Student: The target is a CULT domain-containing protein from Bacteria.
Target sequence: MIRCRACGAPITRRAWAIRVRDAHEHTVFNPAGLVFRIGCFVEAPGVRPFGPRSTAFSWFPGHAWMVSACAGCGCHLGWLFLAEPSAPGAPARPPVFHGLVLDRLVEGAGDSPSTPSA
Starting antibody, heavy and light chains, each numbered sequentially: VH: EVQLQQSGVELVRAGSSVKMSCKASGYNITDYAMNWVKQRPGQGLEWIGYNFAGLGLLTYNEKFKGKTTLTVDKSSNTAYMQLRSLTSEDSAVYFCARASSPIMLFDSAYWGQGTTLTVSS VL: DIQMTQIPSSLSASLGDRVSISCRASQDIKGWLNWYQQKPDGTIKLLIYFASNLQSGVPSRFSGSGSGTDYSLTISNLEQEDIATYFCQQVYGDVYTFGGGTKLEIK

Structure prediction before any mutation:
């Protein structure tokens, strides 16, 4: 179980990690010059996307984004990415995925009785 | 020390516009969410919206979306709120308030002293 | 908008008392609720965020609890400095609405 570093709430699982644009992990920056190291996940039940959908400065062309917060404490954890309509025959891409700031997460043991850590 | 110094008392005529300021010291204004809150005399608090410039977030309470413009000037470390088409219902104290941490999106931990706006007819 | 019903609207208590202030939301807000204190001079500070988390620098005699639609702020061992108006705020909906406030006086 991967948890919020600030409050310990369950966020996502390693098994839900995916590759987008040939990598799971991306180091990206925004227009304000802030740098984020994000991991891509197909599911992240512990986050809540909020606010307006935007395509401005998206790190993943063809995807709009919404900011995502920890559902347990409201801390910024990353973004929900939503595929925009594409031309027929365009390369396959995930319709929805989460880019989560890895420095704001911690992989914990102790929550799930079924999966011991490696 | 974190401080939010708001501009002084505003007395303005109905139908005009006003732009009030909230100068931050002790931190970089783009690194935190900045909320704006209205309090009419003898009444409770009303959330206007927030600006988190470092994340490109700008969100308004729908009630204020046509009335209000929230901006940030990075070079002066100052947030601004402009109110337009003023009426007597806009007479209130207006607060700016900063989130508790750079990663917190939904609280208001450090508050300015408030700007009192009086709209005369 | 999510309505916040805050009770009581005013409260009178003695030094050292334990008091509780209630907020009820018109729908489930998932613990996304903050508590604020406004002193008589008009200054405001955050006490509790996300229902039960104590803000840094706030005395431990303040505590928050609740879930779903029902939330409370409890102040134990009331002190003179606790004379204030207290507000809850939900931050779950699209518009972050406040409760109507509770004015606390110490007799």
């Amino acid at each position: 179980m991967i948890r919020c570093r600030a409050c310990g709430a369950p966020i996502t699982r390693r098994a839900w990690a995916i590759r987008v644009r040939d990598a799971h992990e991306h180091t990206v920056f925004n227009p304000a010059g802030l740098v984020f190291r994000i991991g891509c996940f197909v599911e992240a039940p512990g986050v809540r996307p909020f606010g307006p959908r935007s395509t401005a400065f998206s790190w993943f062309p063809g995807h709009a984004w919404m900011v995502s917060a920890c559902a347990g404490c409201g801390c910024h954890l990353g973004w929900l990415f939503l595929a925009e309509p594409s031309a027929p025959g365009a390369p396959a891409r995930p319709p929805v995925f989460h880019g989560l700031v890895l420095d704001r997460l911690v992989e914990g043991a102790g929550d799930s009785p079924s999966t011991p850590s490696a | 020390e974190v401080q939010l110094q708001q501009s002084g008392v505003e007395l303005v005529r109905a139908g005009s516009s006003v732009k009030m300021s909230c100068k931050a010291s002790g931190y970089n204004i783009t690194d935190y969410a900045m909320n704006w809150v209205k309090q009419r005399p003898g009444q409770g608090l009303e959330w206007i919206g927030y600006n988190f410039a470092g994340l490109g977030l700008l969100t308004y309470n729908e009630k204020f979306k046509g009335k209000t413009t929230l901006t940030v000037d990075k070079s002066s470390n100052t947030a601004y709120m402009q109110l337009r088409s003023l009426t007597s219902e806009d007479s209130a104290v207006y607060f700016c308030a900063r989130a508790s941490s750079p990663i917190m999106l939904f609280d208001s931990a450090y508050w300015g002293q408030g700007t009192t706006l009086t709209v005369s007819s | 908008d999510i309505q916040m019903t805050q009770i009581p609207s005013s409260l009178s208590a003695s030094l050292g008392d334990r008091v509780s202030i209630s907020c009820r939301a018109s729908q489930d807000i998932k613990g996304w609720l903050n508590w604020y204190q406004q002193k008589p001079d008009g200054t405001i500070k955050l006490l509790i965020y996300f229902a039960s988390n104590l803000q840094s620098g706030v005395p431990s005699r303040f505590s928050g609890s609740g879930s779903g639609t029902d939330y409370s702020l409890t102040i134990s061992n009331l002190e003179q400095e606790d004379i204030a108006t207290y507000f809850c705020q939900q931050v779950y909906g699209d518009v972050y609405t406040f409760g109507g406030g509770t004015k606390l006086e110490i007799k």
The structures and every effect on binding discussed here are reasonable estimates from a structure prediction model, not measurements.

Student: Round 1 changes two residues in the heavy chain, L55N + L105T. Is this variant predicted to be better, worse, or the same as the starting design for binding the target?

Tutor: Worse, by a large margin in the predictions, so the starting design remains the running best. Heavy Leu55, in CDR-H2, lies against target Phe36 and His76. Heavy Leu105, in CDR-H3, lies against target Phe50 and His76, and its backbone hydrogen-bonds with the backbone of target Gly74. In the variant, neither new side chain can be placed reliably. Probably the smaller, polar replacements suit these greasy contacts poorly, but the pair can't tell us which mutation matters more.

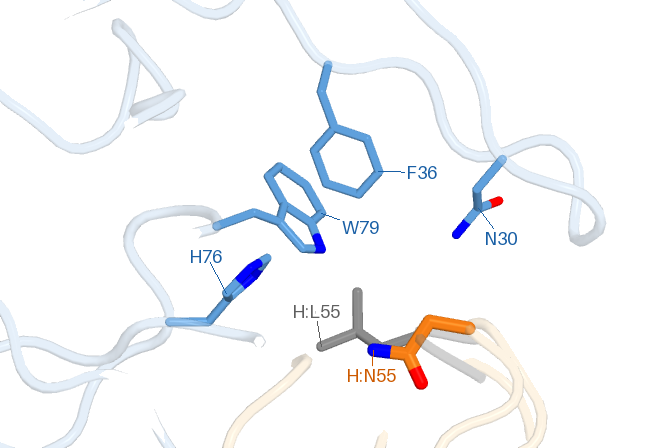
Heavy L55N from round 1, laid onto the earlier design's pose, with the old side chain gray, the new one orange, and target residues Asn30, Phe36, His76 and Trp79 blue. These views use one predicted model apiece and draw its polar contacts as dashes; the text goes by what most predictions agree on, which may be fewer bonds.

Student: Round 2 is heavy A53P, also in CDR-H2. Does the binder become less sticky toward the target?

Tutor: No, it is predicted to become stickier, and A53P is carried forward. Heavy Ala53 only grazes target Ala32, and Pro53 has no steady contact with the target at all, so contacts don't explain the gain. Proline restricts the backbone, so a steadier loop is one possible reason.

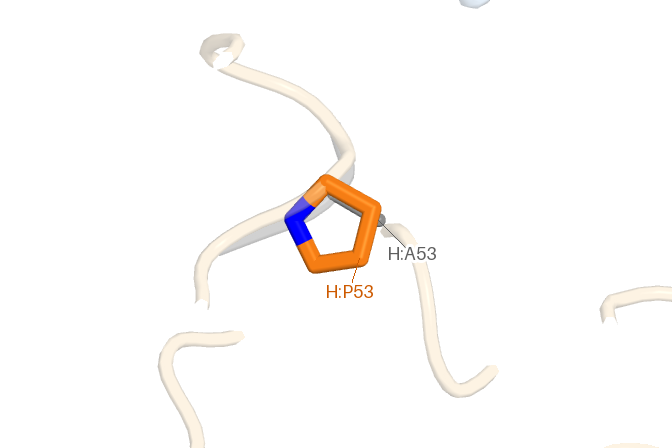
Heavy A53P, with no target residue close enough to be drawn.

Student: Round 3 trims a side chain in the same loop: heavy L57V. Does it make this binder a weaker binder of the target?

Tutor: Yes, weaker, according to the prediction, so the mutation is dropped. Heavy Leu57 rests on target Phe50 and Val67. Val57 loses Phe50 and keeps only a marginal touch on Val67. Valine is just as greasy but shorter, so lost reach is the likely reason.

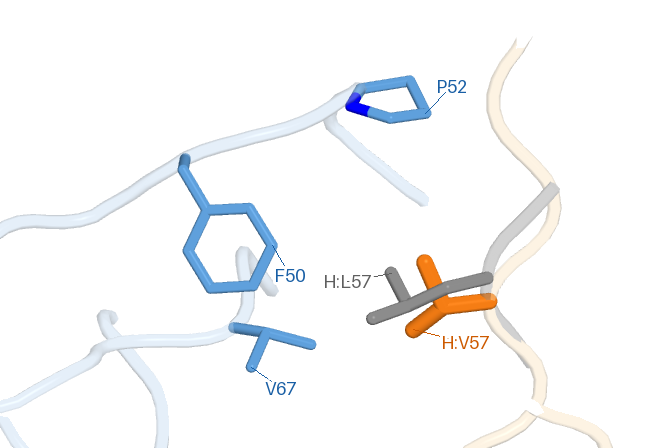
Heavy L57V, beside target residues Phe50, Pro52 and Val67.

Student: Round 4 pairs heavy N28T, in CDR-H1, with light G31N, in CDR-L1. Does the pair give the target a stronger partner than the running best?

Tutor: Yes, a stronger partner is predicted, and both mutations are carried forward. Neither position has a steady target contact before or after, so the interface doesn't explain the gain. Since they were made together, we can't say which one helps, or whether both do.

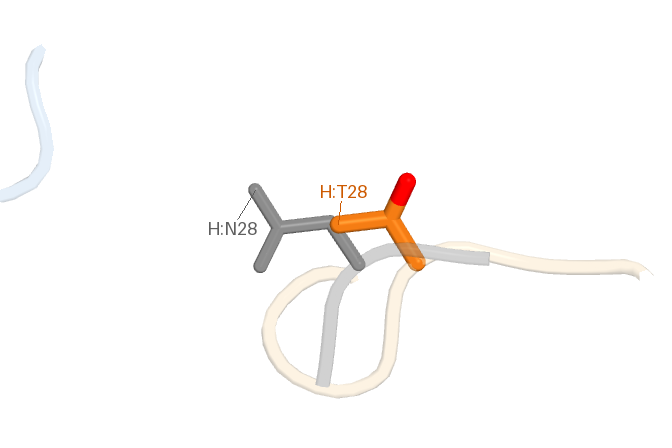
Heavy N28T, with no target residue close enough to be drawn.

Student: Round 5 returns to heavy Leu55, this time with L55Y. Is the variant better, worse, or the same as the running best for binding?

Tutor: Worse, the model predicts, so leucine stays. That's surprising from the contacts alone: Leu55 now rests on target His76, while Tyr55 reaches Leu34, Phe36 and His76 and hydrogen-bonds to His76 and Arg104. However, the backbone hydrogen bond between heavy Leu105 and target Gly74 disappears. Perhaps the bulkier tyrosine disturbs the neighbouring CDR-H3 contact, costing more than it gains.

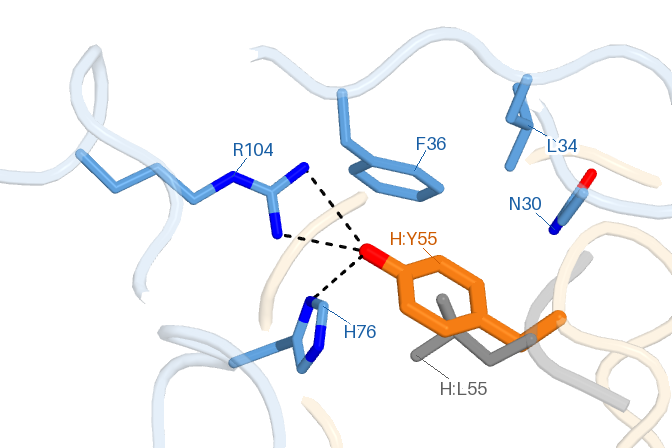
Heavy L55Y, near target residues Asn30, Leu34, Phe36, His76 and Arg104.

Student: Round 6 moves to the light chain's CDR-L2, with F50W. Does the binder become less sticky toward the target?

Tutor: Yes, much less sticky in the predictions, and the mutation is not kept. Light Phe50 sits on target Gly72, Cys73 and Gly74. Trp50 loses Gly74, picks up Ala71, and its side chain hydrogen-bonds to the backbone of Gly72. Even with that new bond the prediction falls sharply, so tryptophan may simply be too large for this spot.

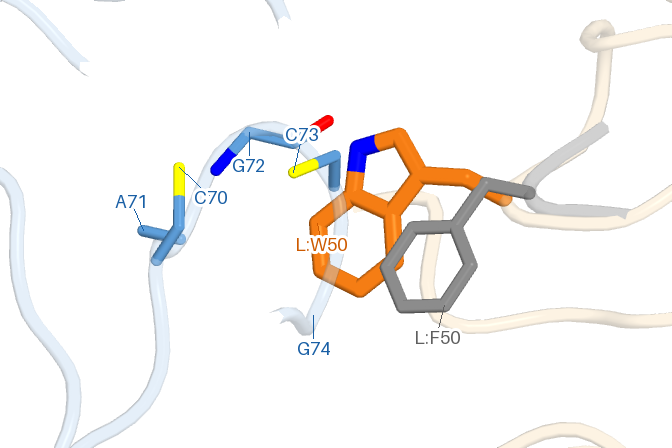
Light F50W, around target residues Cys70, Ala71, Gly72, Cys73 and Gly74.

Student: Round 7 gives heavy Leu57 a polar replacement of similar length, L57Q. Does that make a weaker binder?

Tutor: Yes, a weaker one is predicted, and leucine remains. Both Leu57 and Gln57 lie against target Val67, so the contact list hardly changes. The likely difference is polarity: glutamine's amide gains little from a greasy valine.

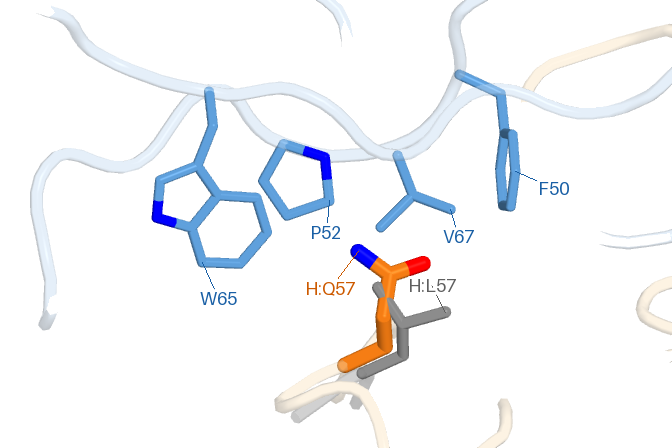
Heavy L57Q, with target residues Phe50, Pro52, Trp65 and Val67.

Student: Round 8 puts a positive charge in CDR-H3, heavy L105K. Does it give the target a stronger partner than the running best?

Tutor: No, a much weaker one by prediction, so it is set aside. Leu105 covers target Phe50 and His76 and pairs through its backbone with Gly74. Lys105 has no reliably predicted position. A charged side chain is probably costly where leucine was meeting aromatic surface.

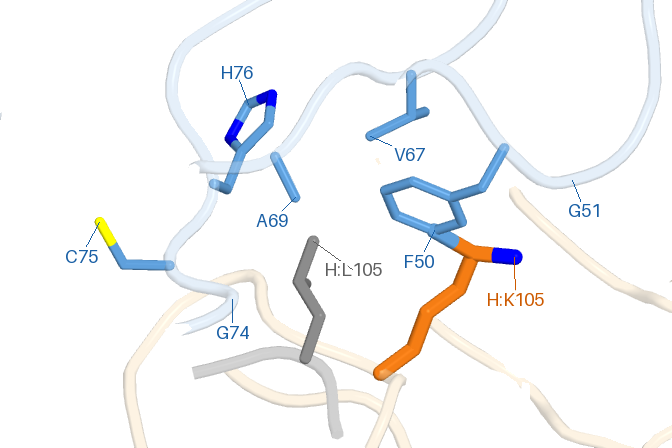
Heavy L105K, among target residues Phe50, Gly51, Val67, Ala69, Gly74, Cys75 and His76.

Student: Round 9 combines heavy G54D, in CDR-H2, with light F50L, in CDR-L2. Is the variant better, worse, or the same as the running best?

Tutor: Worse, and by a wide predicted margin, so neither mutation is kept. Heavy Asp54 retains the backbone hydrogen bond that Gly54 makes to target Asn30, and adds contact with Leu34. Light Leu50 keeps only Cys73, losing Gly72 and Gly74, and light Trp32 loses its hydrogen bond to the backbone of target Ala71. The losses lie on the light-chain side, perhaps because leucine is smaller and not aromatic, but the pair doesn't isolate the cause.

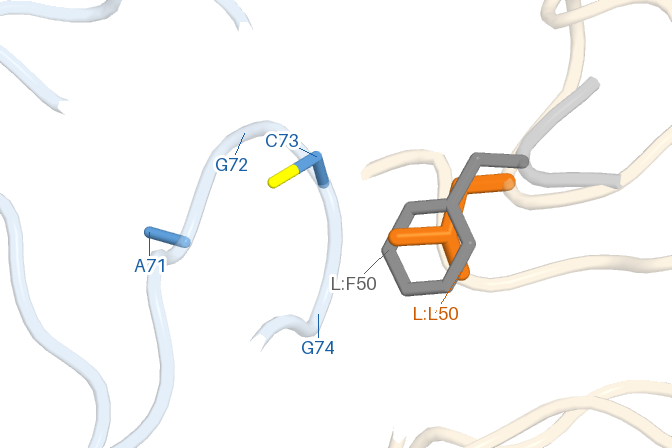
Light F50L from round 9, facing target residues Ala71, Gly72, Cys73 and Gly74.

Student: Round 10 enlarges a CDR-H1 residue: heavy A33L. Does the binder become less sticky toward the target?

Tutor: No, stickier, the model expects, and A33L joins the running best. Neither Ala33 nor Leu33 makes steady contact with the target. The contacts therefore don't account for the gain; the larger greasy side chain may help by filling space within the antibody.

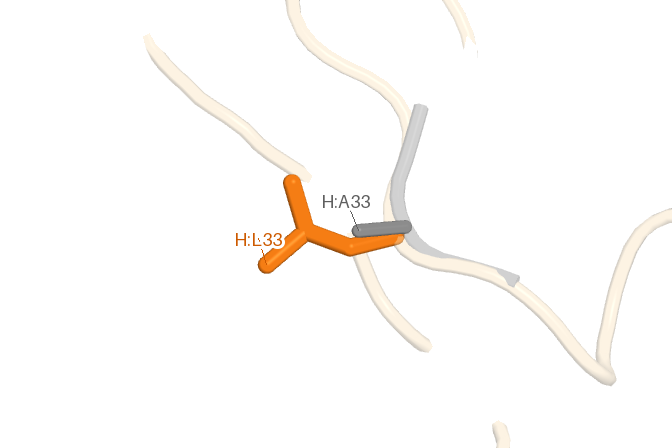
Heavy A33L, with no target residue close enough to be drawn.

Student: Round 11 strips most of a CDR-L3 side chain away, with light Y92S. Does it make a weaker binder of the target?

Tutor: No, predicted binding is about unchanged, and the running best stays as it is. Light Tyr92 lies against target Arg48 and also hydrogen-bonds to it through its backbone. Ser92 keeps that backbone bond and loses the side-chain packing. Heavy Phe106 and the backbone of light Val91 now meet Arg48 too, which may compensate.

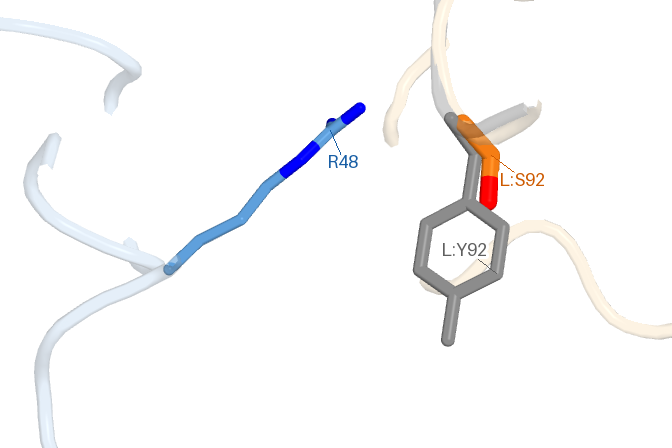
Light Y92S, next to target residue Arg48.

Student: Round 12 tries an aromatic ring at heavy 57, with L57F. Does that give the target a stronger partner?

Tutor: No, a weaker one in the predictions, so Leu57 survives again. Leucine touches target Phe50 and Val67, while Phe57 holds Val67 but loses Phe50. A larger greasy group is evidently no substitute here, and its shape probably fits less well.

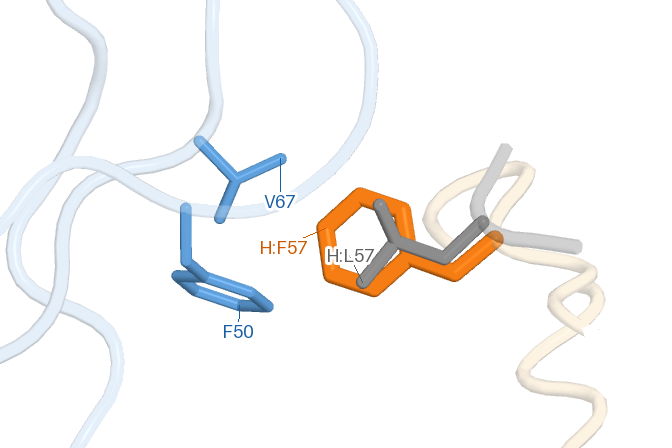
Heavy L57F, beside target residues Phe50 and Val67.

Student: Round 13 makes a similar swap in CDR-H3, heavy L105F. Better, worse, or the same as the running best?

Tutor: Worse, as predicted binding goes, and it is not carried forward. Phe105 still covers target Phe50 and His76 and adds Val67, but the backbone hydrogen bond with Gly74 is gone, and neighbouring heavy Met104 loses Cys73. The extra bulk may shift the loop enough to cost those contacts.

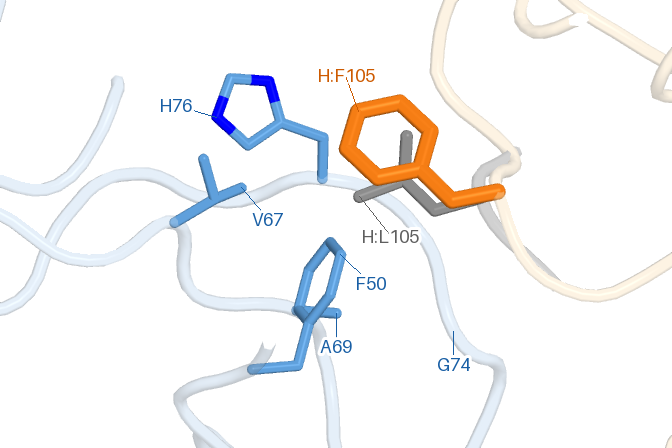
Heavy L105F, among target residues Phe50, Val67, Ala69, Gly74 and His76.

Student: Round 14 changes two light-chain residues, W32Y in CDR-L1 + V91G in CDR-L3. Does the binder become less sticky?

Tutor: Yes, far less sticky by prediction, and both are dropped. Light Trp32 sits on target Arg48 and Ala71, and its side chain hydrogen-bonds to the backbone of Ala71. Tyr32 keeps Arg48 but swaps Ala71 for Gly74 and bonds to the backbone of Cys70 instead. Light Val91 barely meets Arg48, and Gly91 not at all. Heavy Met104 and Leu105 also lose contacts with the target. Tyrosine's smaller ring may be part of the reason, though the two mutations can't be separated.

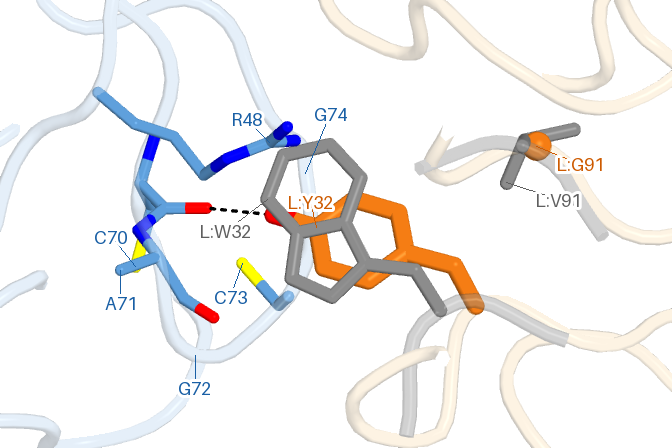
Light W32Y + V91G, around target residues Arg48, Cys70, Ala71, Gly72, Cys73 and Gly74.

Student: Round 15 goes back to light Tyr92, now with Y92A. Does it make a weaker binder?

Tutor: No, binding is again predicted to be about the same, so nothing changes in the running best. Ala92 keeps the backbone hydrogen bond to target Arg48 without the side-chain packing. As with serine, it seems the tyrosine side chain adds little that the rest of the interface can't replace.

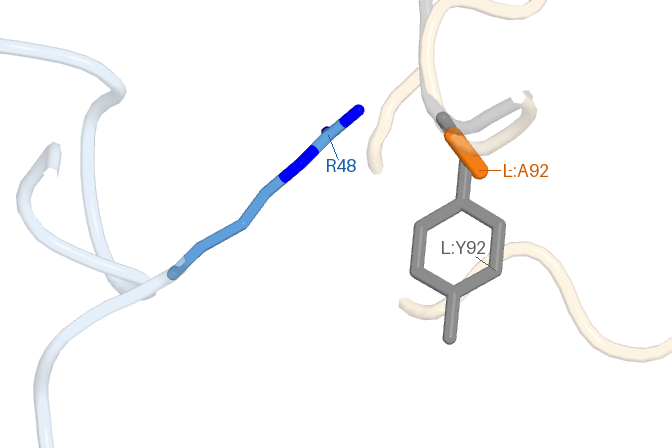
Light Y92A, next to target residue Arg48.

Student: Round 16 joins heavy L55N with light F50S. Is that a stronger partner for the target than the running best?

Tutor: No, a much weaker one is predicted, and neither is kept. Heavy Asn55 exchanges leucine's packing on target His76 for a hydrogen bond to it. Light Ser50 hardly reaches Cys73, where Phe50 covered Gly72, Cys73 and Gly74. The small, polar serine leaves much of that surface bare, a plausible cause, but the pair leaves the blame unassigned.

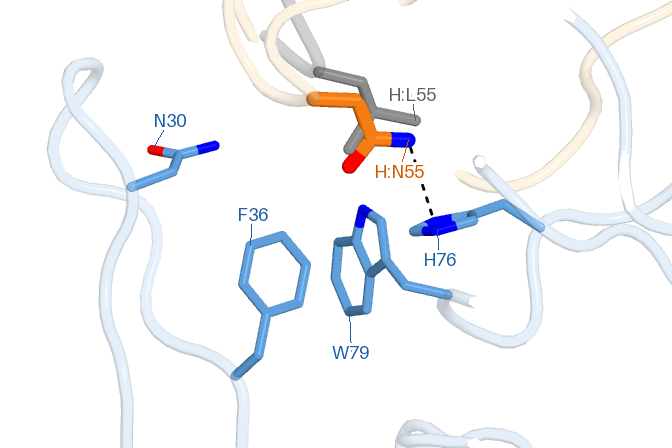
Heavy L55N from round 16, near target residues Asn30, Phe36, His76 and Trp79.

Student: Round 17 places a negative charge at light Trp32, with W32D. Is the variant better, worse, or the same as the running best?

Tutor: Worse, with a large predicted drop, so tryptophan stays. Asp32 does form a salt bridge with target Arg48, but the packing on Arg48 and Ala71 and the hydrogen bond to Ala71's backbone are lost. Apparently one charge pair doesn't repay the loss of a broad aromatic side chain.

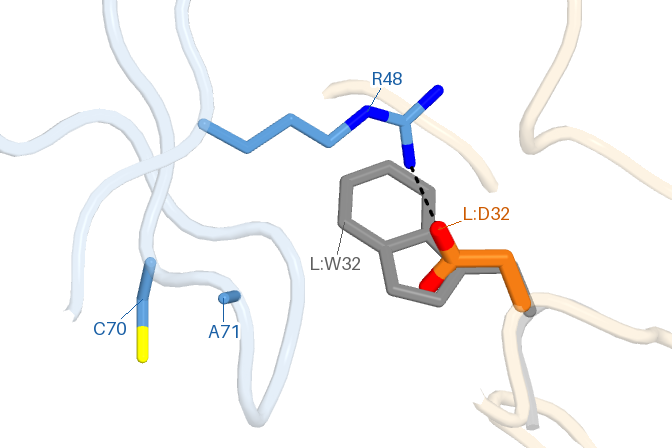
Light W32D, with target residues Arg48, Cys70 and Ala71.

Student: So which design is the overall best?

Tutor: The running best from round 10. It carries heavy N28T, A33L and A53P plus light G31N, and is predicted to bind far better than the starting design.
Best design, heavy and light chains: VH: EVQLQQSGVELVRAGSSVKMSCKASGYTITDYLMNWVKQRPGQGLEWIGYNFPGLGLLTYNEKFKGKTTLTVDKSSNTAYMQLRSLTSEDSAVYFCARASSPIMLFDSAYWGQGTTLTVSS VL: DIQMTQIPSSLSASLGDRVSISCRASQDIKNWLNWYQQKPDGTIKLLIYFASNLQSGVPSRFSGSGSGTDYSLTISNLEQEDIATYFCQQVYGDVYTFGGGTKLEIK

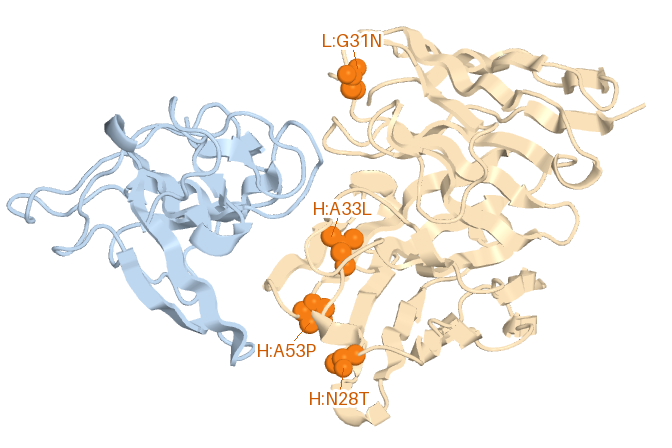
The whole final complex, target pale blue and binder pale orange, with side chains that differ from the start as orange spheres.

Student: What does this target want from a binder?

Tutor: The predictions favor a greasy, well-fitted centre. Heavy 57 wants leucine: valine, glutamine and phenylalanine all come out weaker against target Phe50 and Val67. Heavy 105 also wants leucine, since lysine and phenylalanine both lose, and threonine fails as part of a pair. At heavy 55, leucine beats tyrosine; asparagine appears only in losing pairs, so its own effect is uncertain.

On the light chain, keep Phe50 over the target's Gly72 to Gly74 stretch. Tryptophan alone is much worse, while leucine and serine were tested only in pairs. Keep Trp32 by target Arg48 and Ala71: aspartate is much worse, and tyrosine fails alongside V91G. Light 92 is tolerant, as its backbone bond to Arg48 survives serine or alanine.

Avoid charge at heavy 105 or light 32, and don't trust added hydrogen bonds or bulk to make up for a lost fit. Heavy Ile103, Met104 and Phe106 also touch the target, but no round tests them. Finally, look beyond the contacts: every predicted gain here comes from mutations with no steady target contact of their own.